# Fitting a minibinder to a bacterial DUF2283 protein

The surface that concerned us lay on a bacterial DUF2283 domain-containing protein. It was built mostly from strands, with adjoining loops and short helical stretches, and it mixed hydrophobic side chains with charged ones.

Our target sequence: MKVKYDKEQDIVYVSFSDEPVYESDEEKPGMILDYSASGRIVGIEMLKASEQLENPSKVEYEIA

Our starting binder, 90 residues long: GPKGPRAERREAFEQGPKGELSPLEMLVVFEPIMQTVANNIANEDPALARDLREAVADMIEEARRSDDTAAVLARYMQRFSDILQRYLEQ

Co-folded model of the target and the binder:
Amino acid sequence: MKVKYDKEQDIVYVSFSDEPVYESDEEKPGMILDYSASGRIVGIEMLKASEQLENPSKVEYEIA
Amino acid sequence: GPKGPRAERREAFEQGPKGELSPLEMLVVFEPIMQTVANNIANEDPALARDLREAVADMIEEARRSDDTAAVLARYMQRFSDILQRYLEQ
Repeated sequence: MKVKYDKEQDIVYVSFSDEPVYESDEEKPGMILDYSASGRIVGIEMLKASEQLENPSKVEYEIA
Repeated sequence: GPKGPRAERREAFEQGPKGELSPLEMLVVFEPIMQTVANNIANEDPALARDLREAVADMIEEARRSDDTAAVLARYMQRFSDILQRYLEQ
């Protein structure tokens, strides 16, 4: 599992698997699901993360 | 924010420093992310939102009891993917 915060774009990424991402779709505003070639969900991208999490910079610090 | 920026972020994500994060630190950062995901789907499928919240709580409880928190996290990643897949298949 990998979690990363992009401070410049204000996006949090969560990867459930090492499989490559083939397609992404914004299922709800600010919530993107990442799919493998087989159609499995392999990750999530949360846009505007600072509006949804109290401390997204802590997320990056804890991971990095 | 940007929509569909899959290729650029995918490359940066795959080279992240995951091996330096303690299992406890991983739980701290992962829980609020998954609670937000559950909130995002709750209006359309409150049962799936409940399943996500339950899986998070179960993961934390099991990790607290376990000597191998990394193995617990890895196992629950597959369960989170399965729960989200059900959301898309309805």

Every structure and every change in binding was computed, with none measured in the laboratory. We compared each design with the parent sequence, meaning the best one up to that point. Mutations always belonged to the binder.

## 1. Lys3 to Ile, Lys18 to Arg

We began with two loop mutations, Lys3 to Ile and Lys18 to Arg. The starting binder could not be placed reliably on the target, so neither lysine had known partners. Predicted binding stayed about the same, the placement remained uncertain, and we kept the starting sequence.

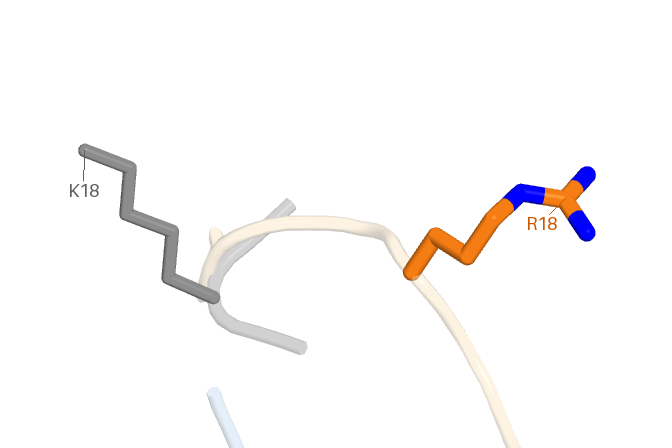
Lys18 to Arg, with the old binder overlaid on the new pose, the old side chain gray and the new orange; target residues, elsewhere blue, were too distant to draw. These views use one predicted model apiece and draw its polar contacts as dashes; some don't hold up in repeat predictions, and the text doesn't count them.

## 2. Pro2 to Val, Glu14 to Asp, Ser81 to Trp

Next came Pro2 to Val in a loop, Glu14 to Asp in helix 1 and Ser81 to Trp in helix 4, again without known contacts. This design was predicted to bind worse. With no trustworthy pose, we could not say why.

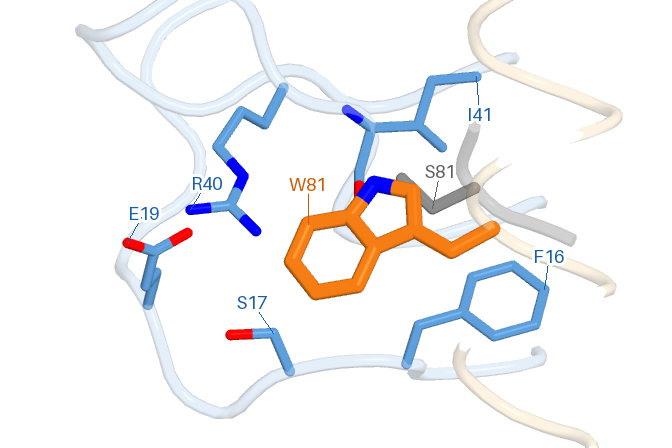
Ser81 to Trp, with target Phe16, Arg40 and Ile41.

## 3. Arg9 to Tyr, Lys18 to Trp

Arg9 to Tyr and Lys18 to Trp exchanged two positive residues, neither reliably placed, for aromatics. Binding was predicted to change little. Although Tyr9 met target Ile11 and Trp18 lay against target Val3, Lys4 and Tyr5, neither was carried forward.

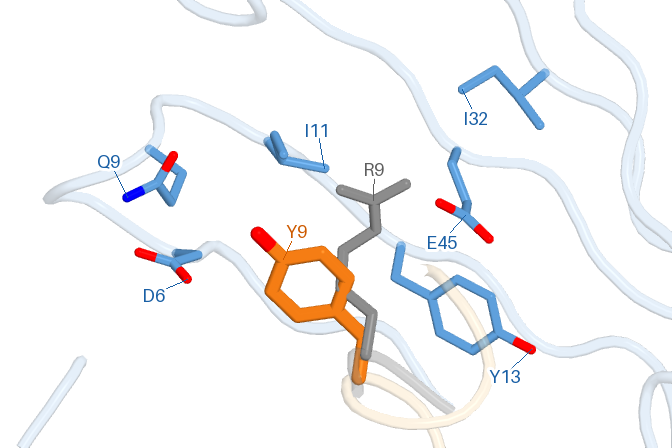
Arg9 to Tyr, with target residues including Ile11 and Tyr13.

## 4. Ala12 to Gln, Met26 to Gln

Still without a dependable parent pose, we came to Ala12 to Gln in helix 1 and Met26 to Gln in helix 2. The pair was predicted to strengthen binding greatly, giving us a new parent sequence.

Gln12 found no lasting partner, but Gln26 rested against target Val3 and hydrogen-bonded to its backbone. An amide can donate and accept hydrogen bonds far better than methionine, so it plausibly anchored the binder to that strand, though the mutations were not tested separately.

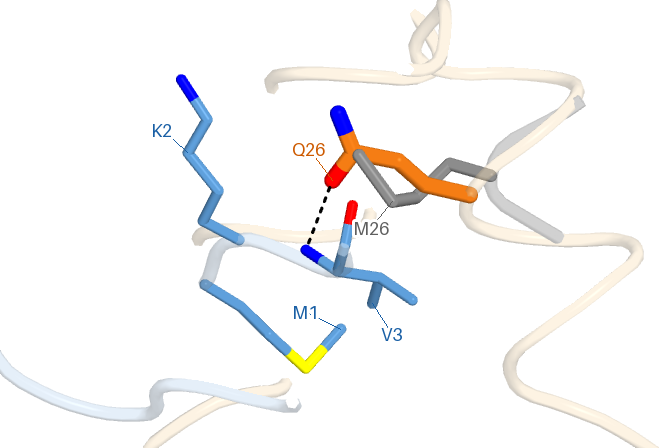
Met26 to Gln beside target Met1, Lys2 and Val3, with the old binder overlaid on the new pose.

## 5. Ile41 to Tyr

Ile41 to Tyr enlarged a helix 2 residue that only grazed target Met31. It was predicted to improve binding, and we kept it. The binder shifted, and Tyr41 lay against target Glu27, Lys28 and Met31. The ring probably covered surface beyond isoleucine's reach.

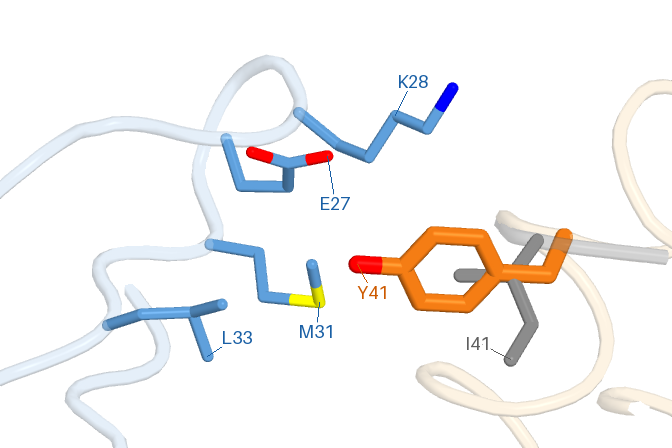
Ile41 to Tyr, with target Glu27, Lys28, Met31 and Leu33.

## 6. Arg6 to Ser, Ile33 to Val

Arg6 to Ser changed a helix 1 residue without a steady partner, while Ile33 to Val trimmed a helix 2 residue touching target Val12 and Met46. Predicted binding held level, and the parent sequence stayed. In a shifted pose, Ser6 hydrogen-bonded to target Glu45 and Val33 added target Leu53, but binder Thr36 left target Gln52, perhaps offsetting the gains.

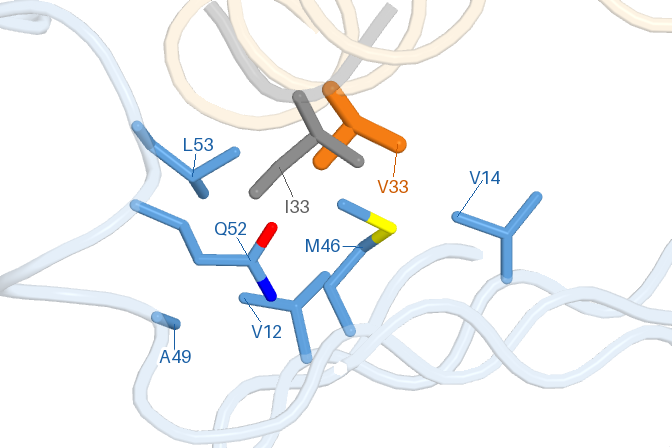
Ile33 to Val, with target Val12, Met46 and Leu53.

## 7. Glu44 to Tyr, Leu84 to Phe

Glu44 to Tyr replaced the salt-bridge partner of target Lys28, and Leu84 to Phe enlarged a helix 4 residue resting on target Phe16 and Ile44. Together they were predicted to impair binding.

Tyr44 still touched Lys28, without the charge pairing, and Phe84 also reached target Leu33 and Ile41. However, the binder moved and its Gln26 lost the backbone hydrogen bond. Either polar loss could have outweighed the added packing.

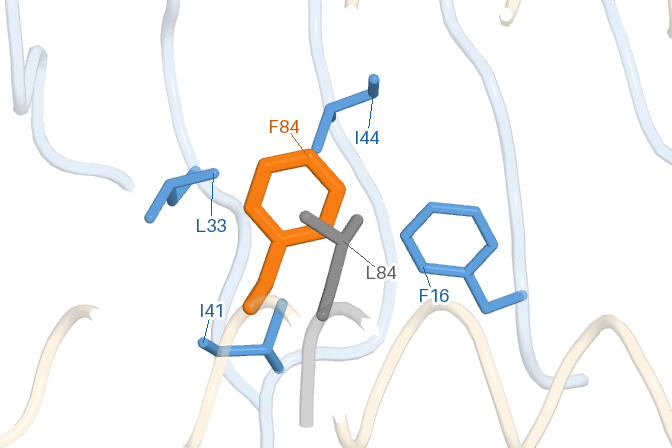
Leu84 to Phe, with target Phe16, Leu33, Ile41 and Ile44.

## 8. Glu89 to Ala

Glu89 to Ala shortened a residue in the binder's tail that had no consistent contact. The prediction showed no real change in binding. Ala89 touched target Ile41, apparently too small a gain to matter, and the parent sequence stood.

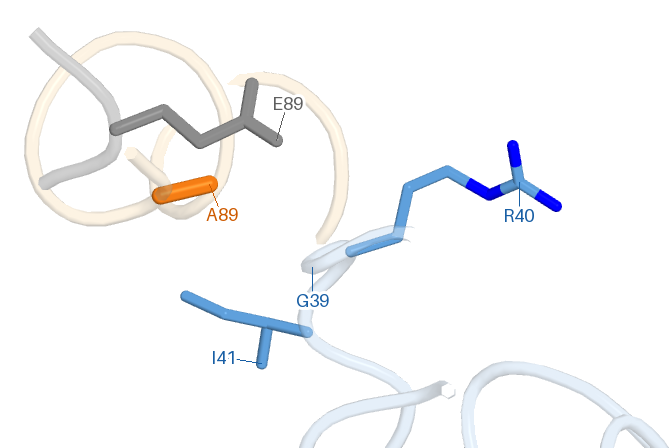
Glu89 to Ala, with target Gly39, Arg40 and Ile41.

## 9. Leu21 to Thr, Gln26 to Leu

Leu21 to Thr altered a loop residue that brushed target Val3 and Tyr5, and Gln26 to Leu replaced the amide bonded to Val3's backbone. This design was predicted to bind far worse. The pose shifted, Thr21 made no steady contact, and Leu26 touched Val3 without the hydrogen bond. That missing bond was the likeliest cause, although Thr21 may have contributed.

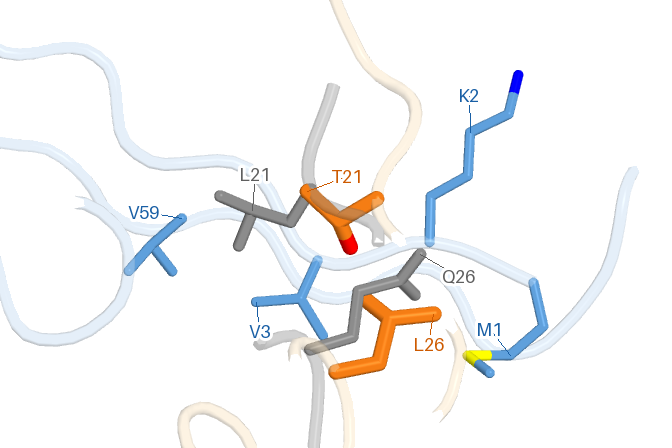
Gln26 to Leu and Leu21 to Thr, with target Met1, Lys2, Val3 and Val59, and the old binder overlaid on the new pose.

## 10. Arg50 to Asp, Glu89 to Ala

Arg50 to Asp in helix 3 accompanied Glu89 to Ala; neither original residue engaged the target steadily. Predicted binding was essentially unchanged, and we kept neither. Ala89 again met target Ile41, while Asp50 found no partner, which suggested why reversing that charge mattered little.

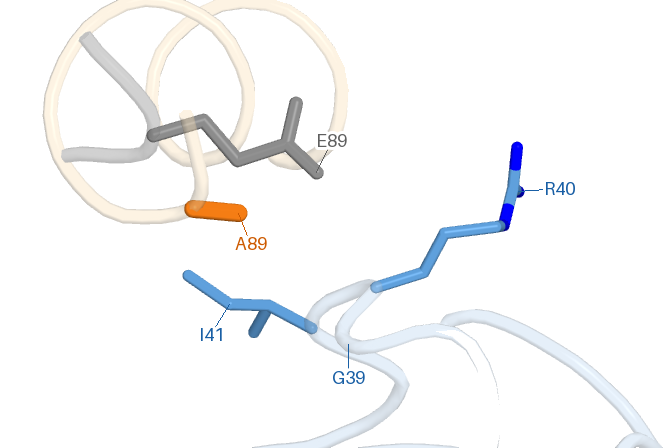
Glu89 to Ala beside target Gly39, Arg40 and Ile41.

## 11. Ile33 to Glu, Asn40 to Tyr, Tyr41 to Ile

Helix 2 received Ile33 to Glu, Asn40 to Tyr and Tyr41 to Ile. Ile33 had touched target Val12 and Met46, Asn40 target Lys28, and Tyr41 target Glu27, Lys28 and Met31. The design was predicted to bind about as well as the parent sequence, which stayed.

Glu33 added target Ala49 and Gln52. Ile41 lost contact, but Tyr40 covered target Lys28, Pro29 and Met31 and hydrogen-bonded to Pro29's backbone. One tyrosine may have stood in for the other.

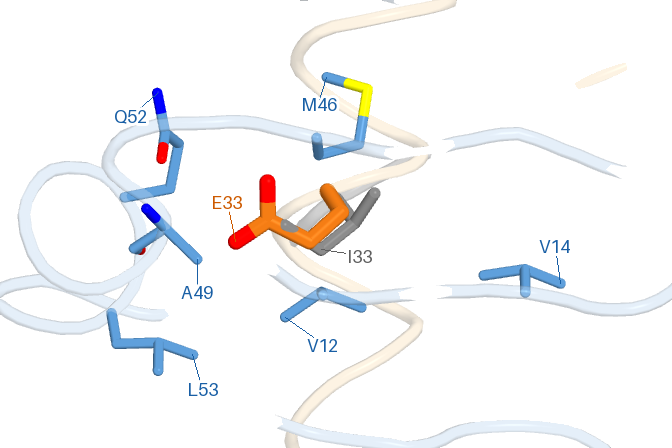
Ile33 to Glu, with target Val12, Met46, Ala49 and Gln52.

## 12. Gln26 to Trp, Glu31 to Gln

Gln26 to Trp and Glu31 to Gln changed residues hydrogen-bonded to the target's Val3 backbone and Ser57, respectively. They were predicted to weaken binding. In the shifted pose, Gln31 had no stable partner, and Trp26 spread over target Met1, Lys2 and Val3 without the backbone bond. Broader packing apparently failed to repay the lost hydrogen bonds.

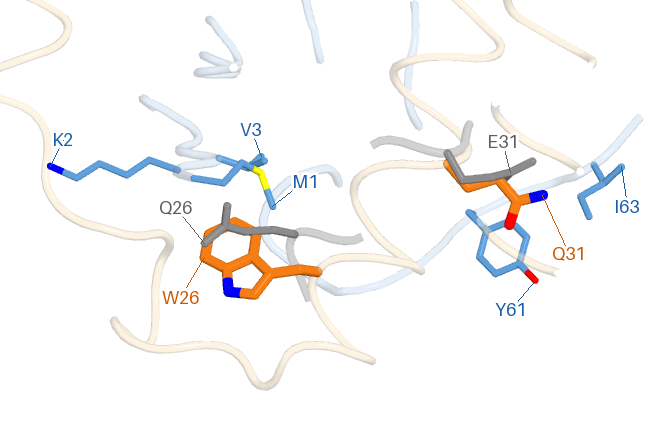
Gln26 to Trp and Glu31 to Gln, with target Met1, Lys2, Val3, Tyr61 and Ile63, and the old binder overlaid on the new pose.

## 13. Arg6 to Ser, Glu31 to Ala, Ile33 to Val

Arg6 to Ser and Ile33 to Val returned, now with Glu31 to Ala. Arg6 had lacked a partner, Ile33 had touched target Val12 and Met46, and Glu31 had hydrogen-bonded to target Ser57. The trio was predicted to improve binding and entered the parent sequence.

The binder resettled, with Ala31 against target Val59, Val33 against target Met46 and Leu53, and Ser6 free. Only Ala31 distinguished this from design 6, so it made the difference in this background. A small nonpolar side chain probably fitted the target's helical stretch more comfortably than glutamate.

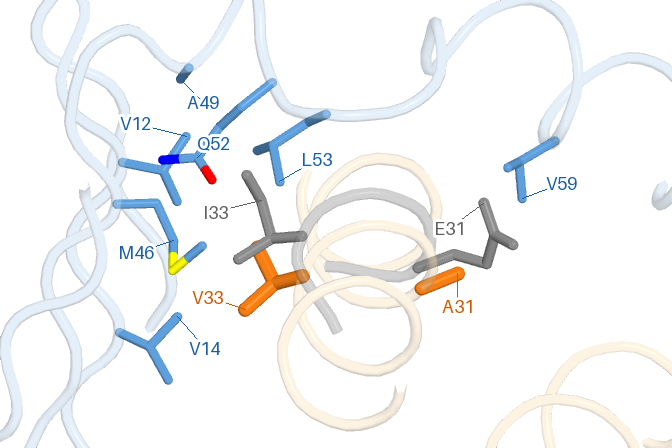
Ile33 to Val and Glu31 to Ala, with target Met46, Leu53 and Val59.

## 14. Phe30 to Trp

Phe30 to Trp enlarged a helix 2 ring seated on target Val3, Val14 and Phe16. The result was predicted to bind worse. Trp30 kept those partners and added target Ser15, but binder Gln26 lost its backbone hydrogen bond. The extra bulk probably disturbed that neighbouring anchor.

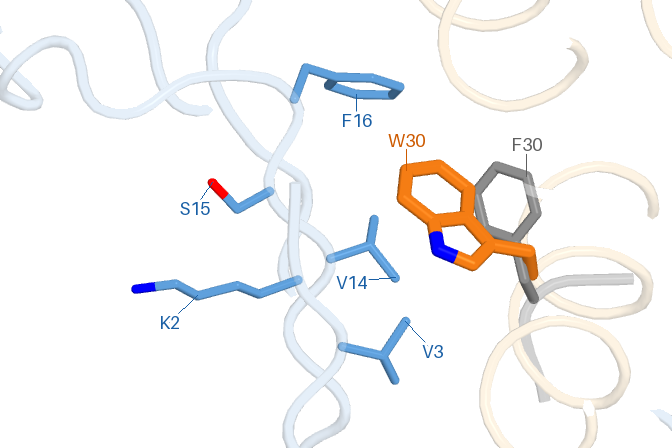
Phe30 to Trp, with target Val3, Val14, Ser15 and Phe16.

## 15. Glu44 to Asp, Gln85 to Asp

Glu44 to Asp shortened the partner of target Lys28. Gln85 to Asp changed a helix 4 residue that touched target Arg40 and Ile41 and hydrogen-bonded to the latter's backbone. Predicted binding barely moved, so neither was retained. Asp44 kept its salt bridge, while Asp85 kept the backbone bond and traded packing for a salt bridge with Arg40, seemingly an even exchange.

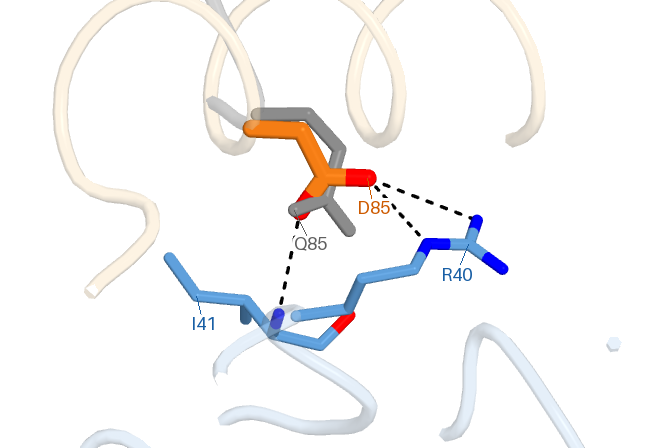
Gln85 to Asp, with target Arg40 and Ile41.

## 16. Gly1 to Pro, Lys3 to Arg, Phe13 to Asn

Gly1 to Pro and Lys3 to Arg altered unengaged loop positions. Phe13 to Asn replaced a helix 1 residue lying on target Lys4 and Tyr13, its backbone hydrogen-bonded to Lys4. The combination was predicted to impair binding. None of the new residues held a contact, so losing the ring seemed the most likely explanation.

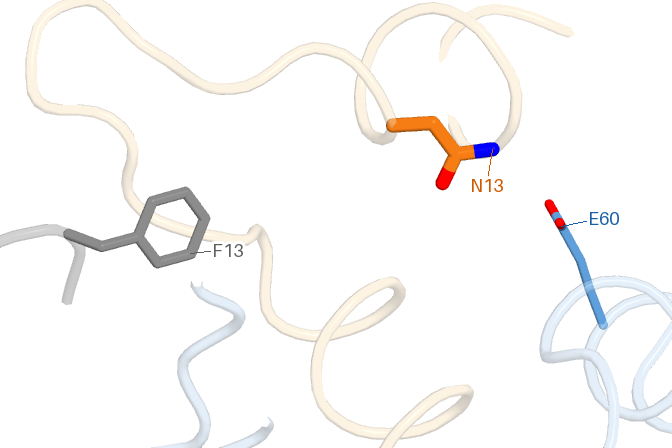
Phe13 to Asn and target Glu60, with the old binder overlaid on the new pose.

## 17. Phe30 to Leu, Glu89 to Ala

Phe30 to Leu shrank the side chain on target Val3, Val14 and Phe16, and Glu89 to Ala changed one now skimming target Gly39 and Arg40. This pair was predicted to strengthen binding, and both were carried forward.

Leu30 kept Val3 and Val14, while binder Met34 gained target Phe16 and Ile44, and binder Met77 gained Val14. Ala89 only brushed the target and had been neutral earlier. Leucine therefore probably helped by making room for its neighbours, though it was never tested alone.

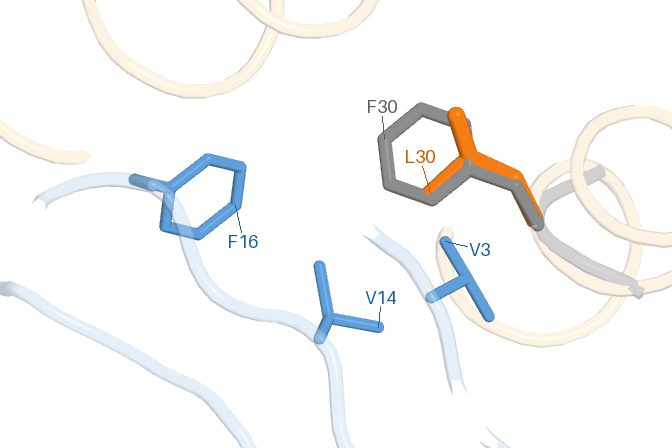
Phe30 to Leu, with target Val3, Val14 and Phe16.

## 18. Lys3 to Asn

Lys3 to Asn changed a loop residue in glancing contact with target Val21 and Tyr22. Binding was predicted to remain much the same, and the parent sequence stayed. Asn3 made no lasting contact, suggesting that the lysine had contributed little.

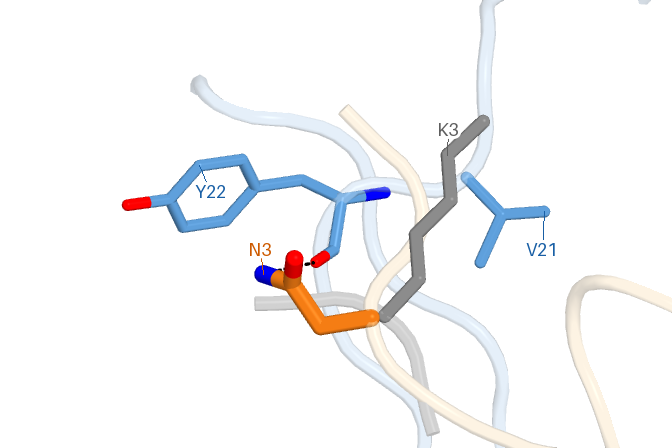
Lys3 to Asn, with target Val21 and Tyr22.

## 19. Gly1 to Pro, Gln26 to Arg, Asn40 to Ser

Gly1 to Pro came with Gln26 to Arg and Asn40 to Ser. Gly1 had been free, Gln26 bonded to the target's Val3 backbone, and Asn40 against target Lys28. These mutations were predicted to weaken binding sharply.

Pro1 stayed free and Ser40 still met Lys28, but Arg26 touched Val3 without the hydrogen bond. Binder Arg10 also lost its salt bridge to target Asp34, and the backbones of binder Glu14 and Gly16 lost their bonds to target Lys4. Removing the glutamine may have loosened this whole region.

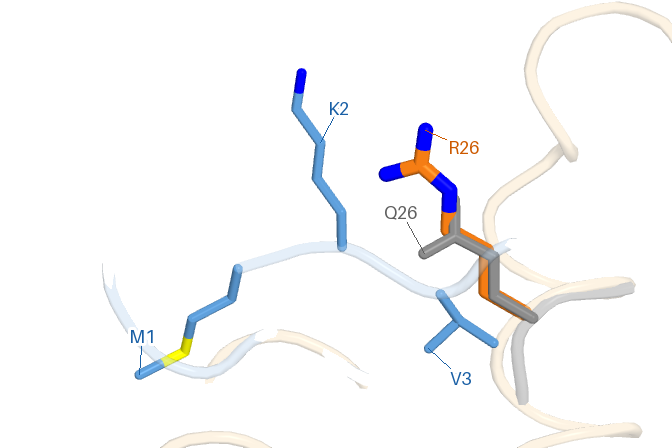
Gln26 to Arg, with target Met1, Lys2 and Val3.

## What this target wanted from a binder

The best sequence was design 17: GPKGPSAERREQFEQGPKGELSPLEQLVVLAPVMQTVANNYANEDPALARDLREAVADMIEEARRSDDTAAVLARYMQRFSDILQRYLAQ

It was predicted to bind far better than the start, with a confidently modelled interface. It carried Arg6 to Ser, Ala12 to Gln, Met26 to Gln, Phe30 to Leu, Glu31 to Ala, Ile33 to Val, Ile41 to Tyr and Glu89 to Ala.

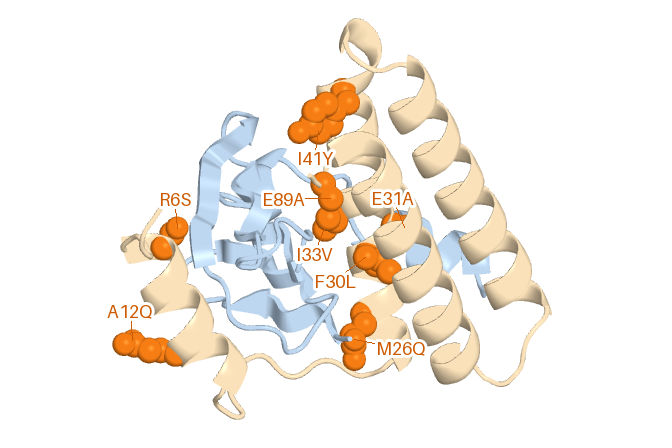
The whole final complex, with the target pale blue, the binder pale orange and side chains differing from the start as orange spheres.

Above all, the predictions favored glutamine at binder position 26, hydrogen-bonded to the target's Val3 backbone. Along the rest of helix 2, they favored modest nonpolar residues: leucine at 30 against target Val3 and Val14, and alanine at 31 against target Val59. Position 33 was more tolerant. Tyrosine at 41 suited target Lys28 and Met31, and either acidic residue at 44 paired with that lysine.

On either side, the favored design kept binder Phe13 on target Lys4 and Tyr13, binder Arg10 paired with target Asp34 and Glu45, and binder Met77 and Leu84 around target Phe16. The predictions argued against replacing Gln26, enlarging position 30 to tryptophan and, less certainly, removing the ring at 13 or putting aromatics at 44 and 84 together. Whenever extra packing came at the expense of the Gln26 hydrogen bond, predicted binding fell.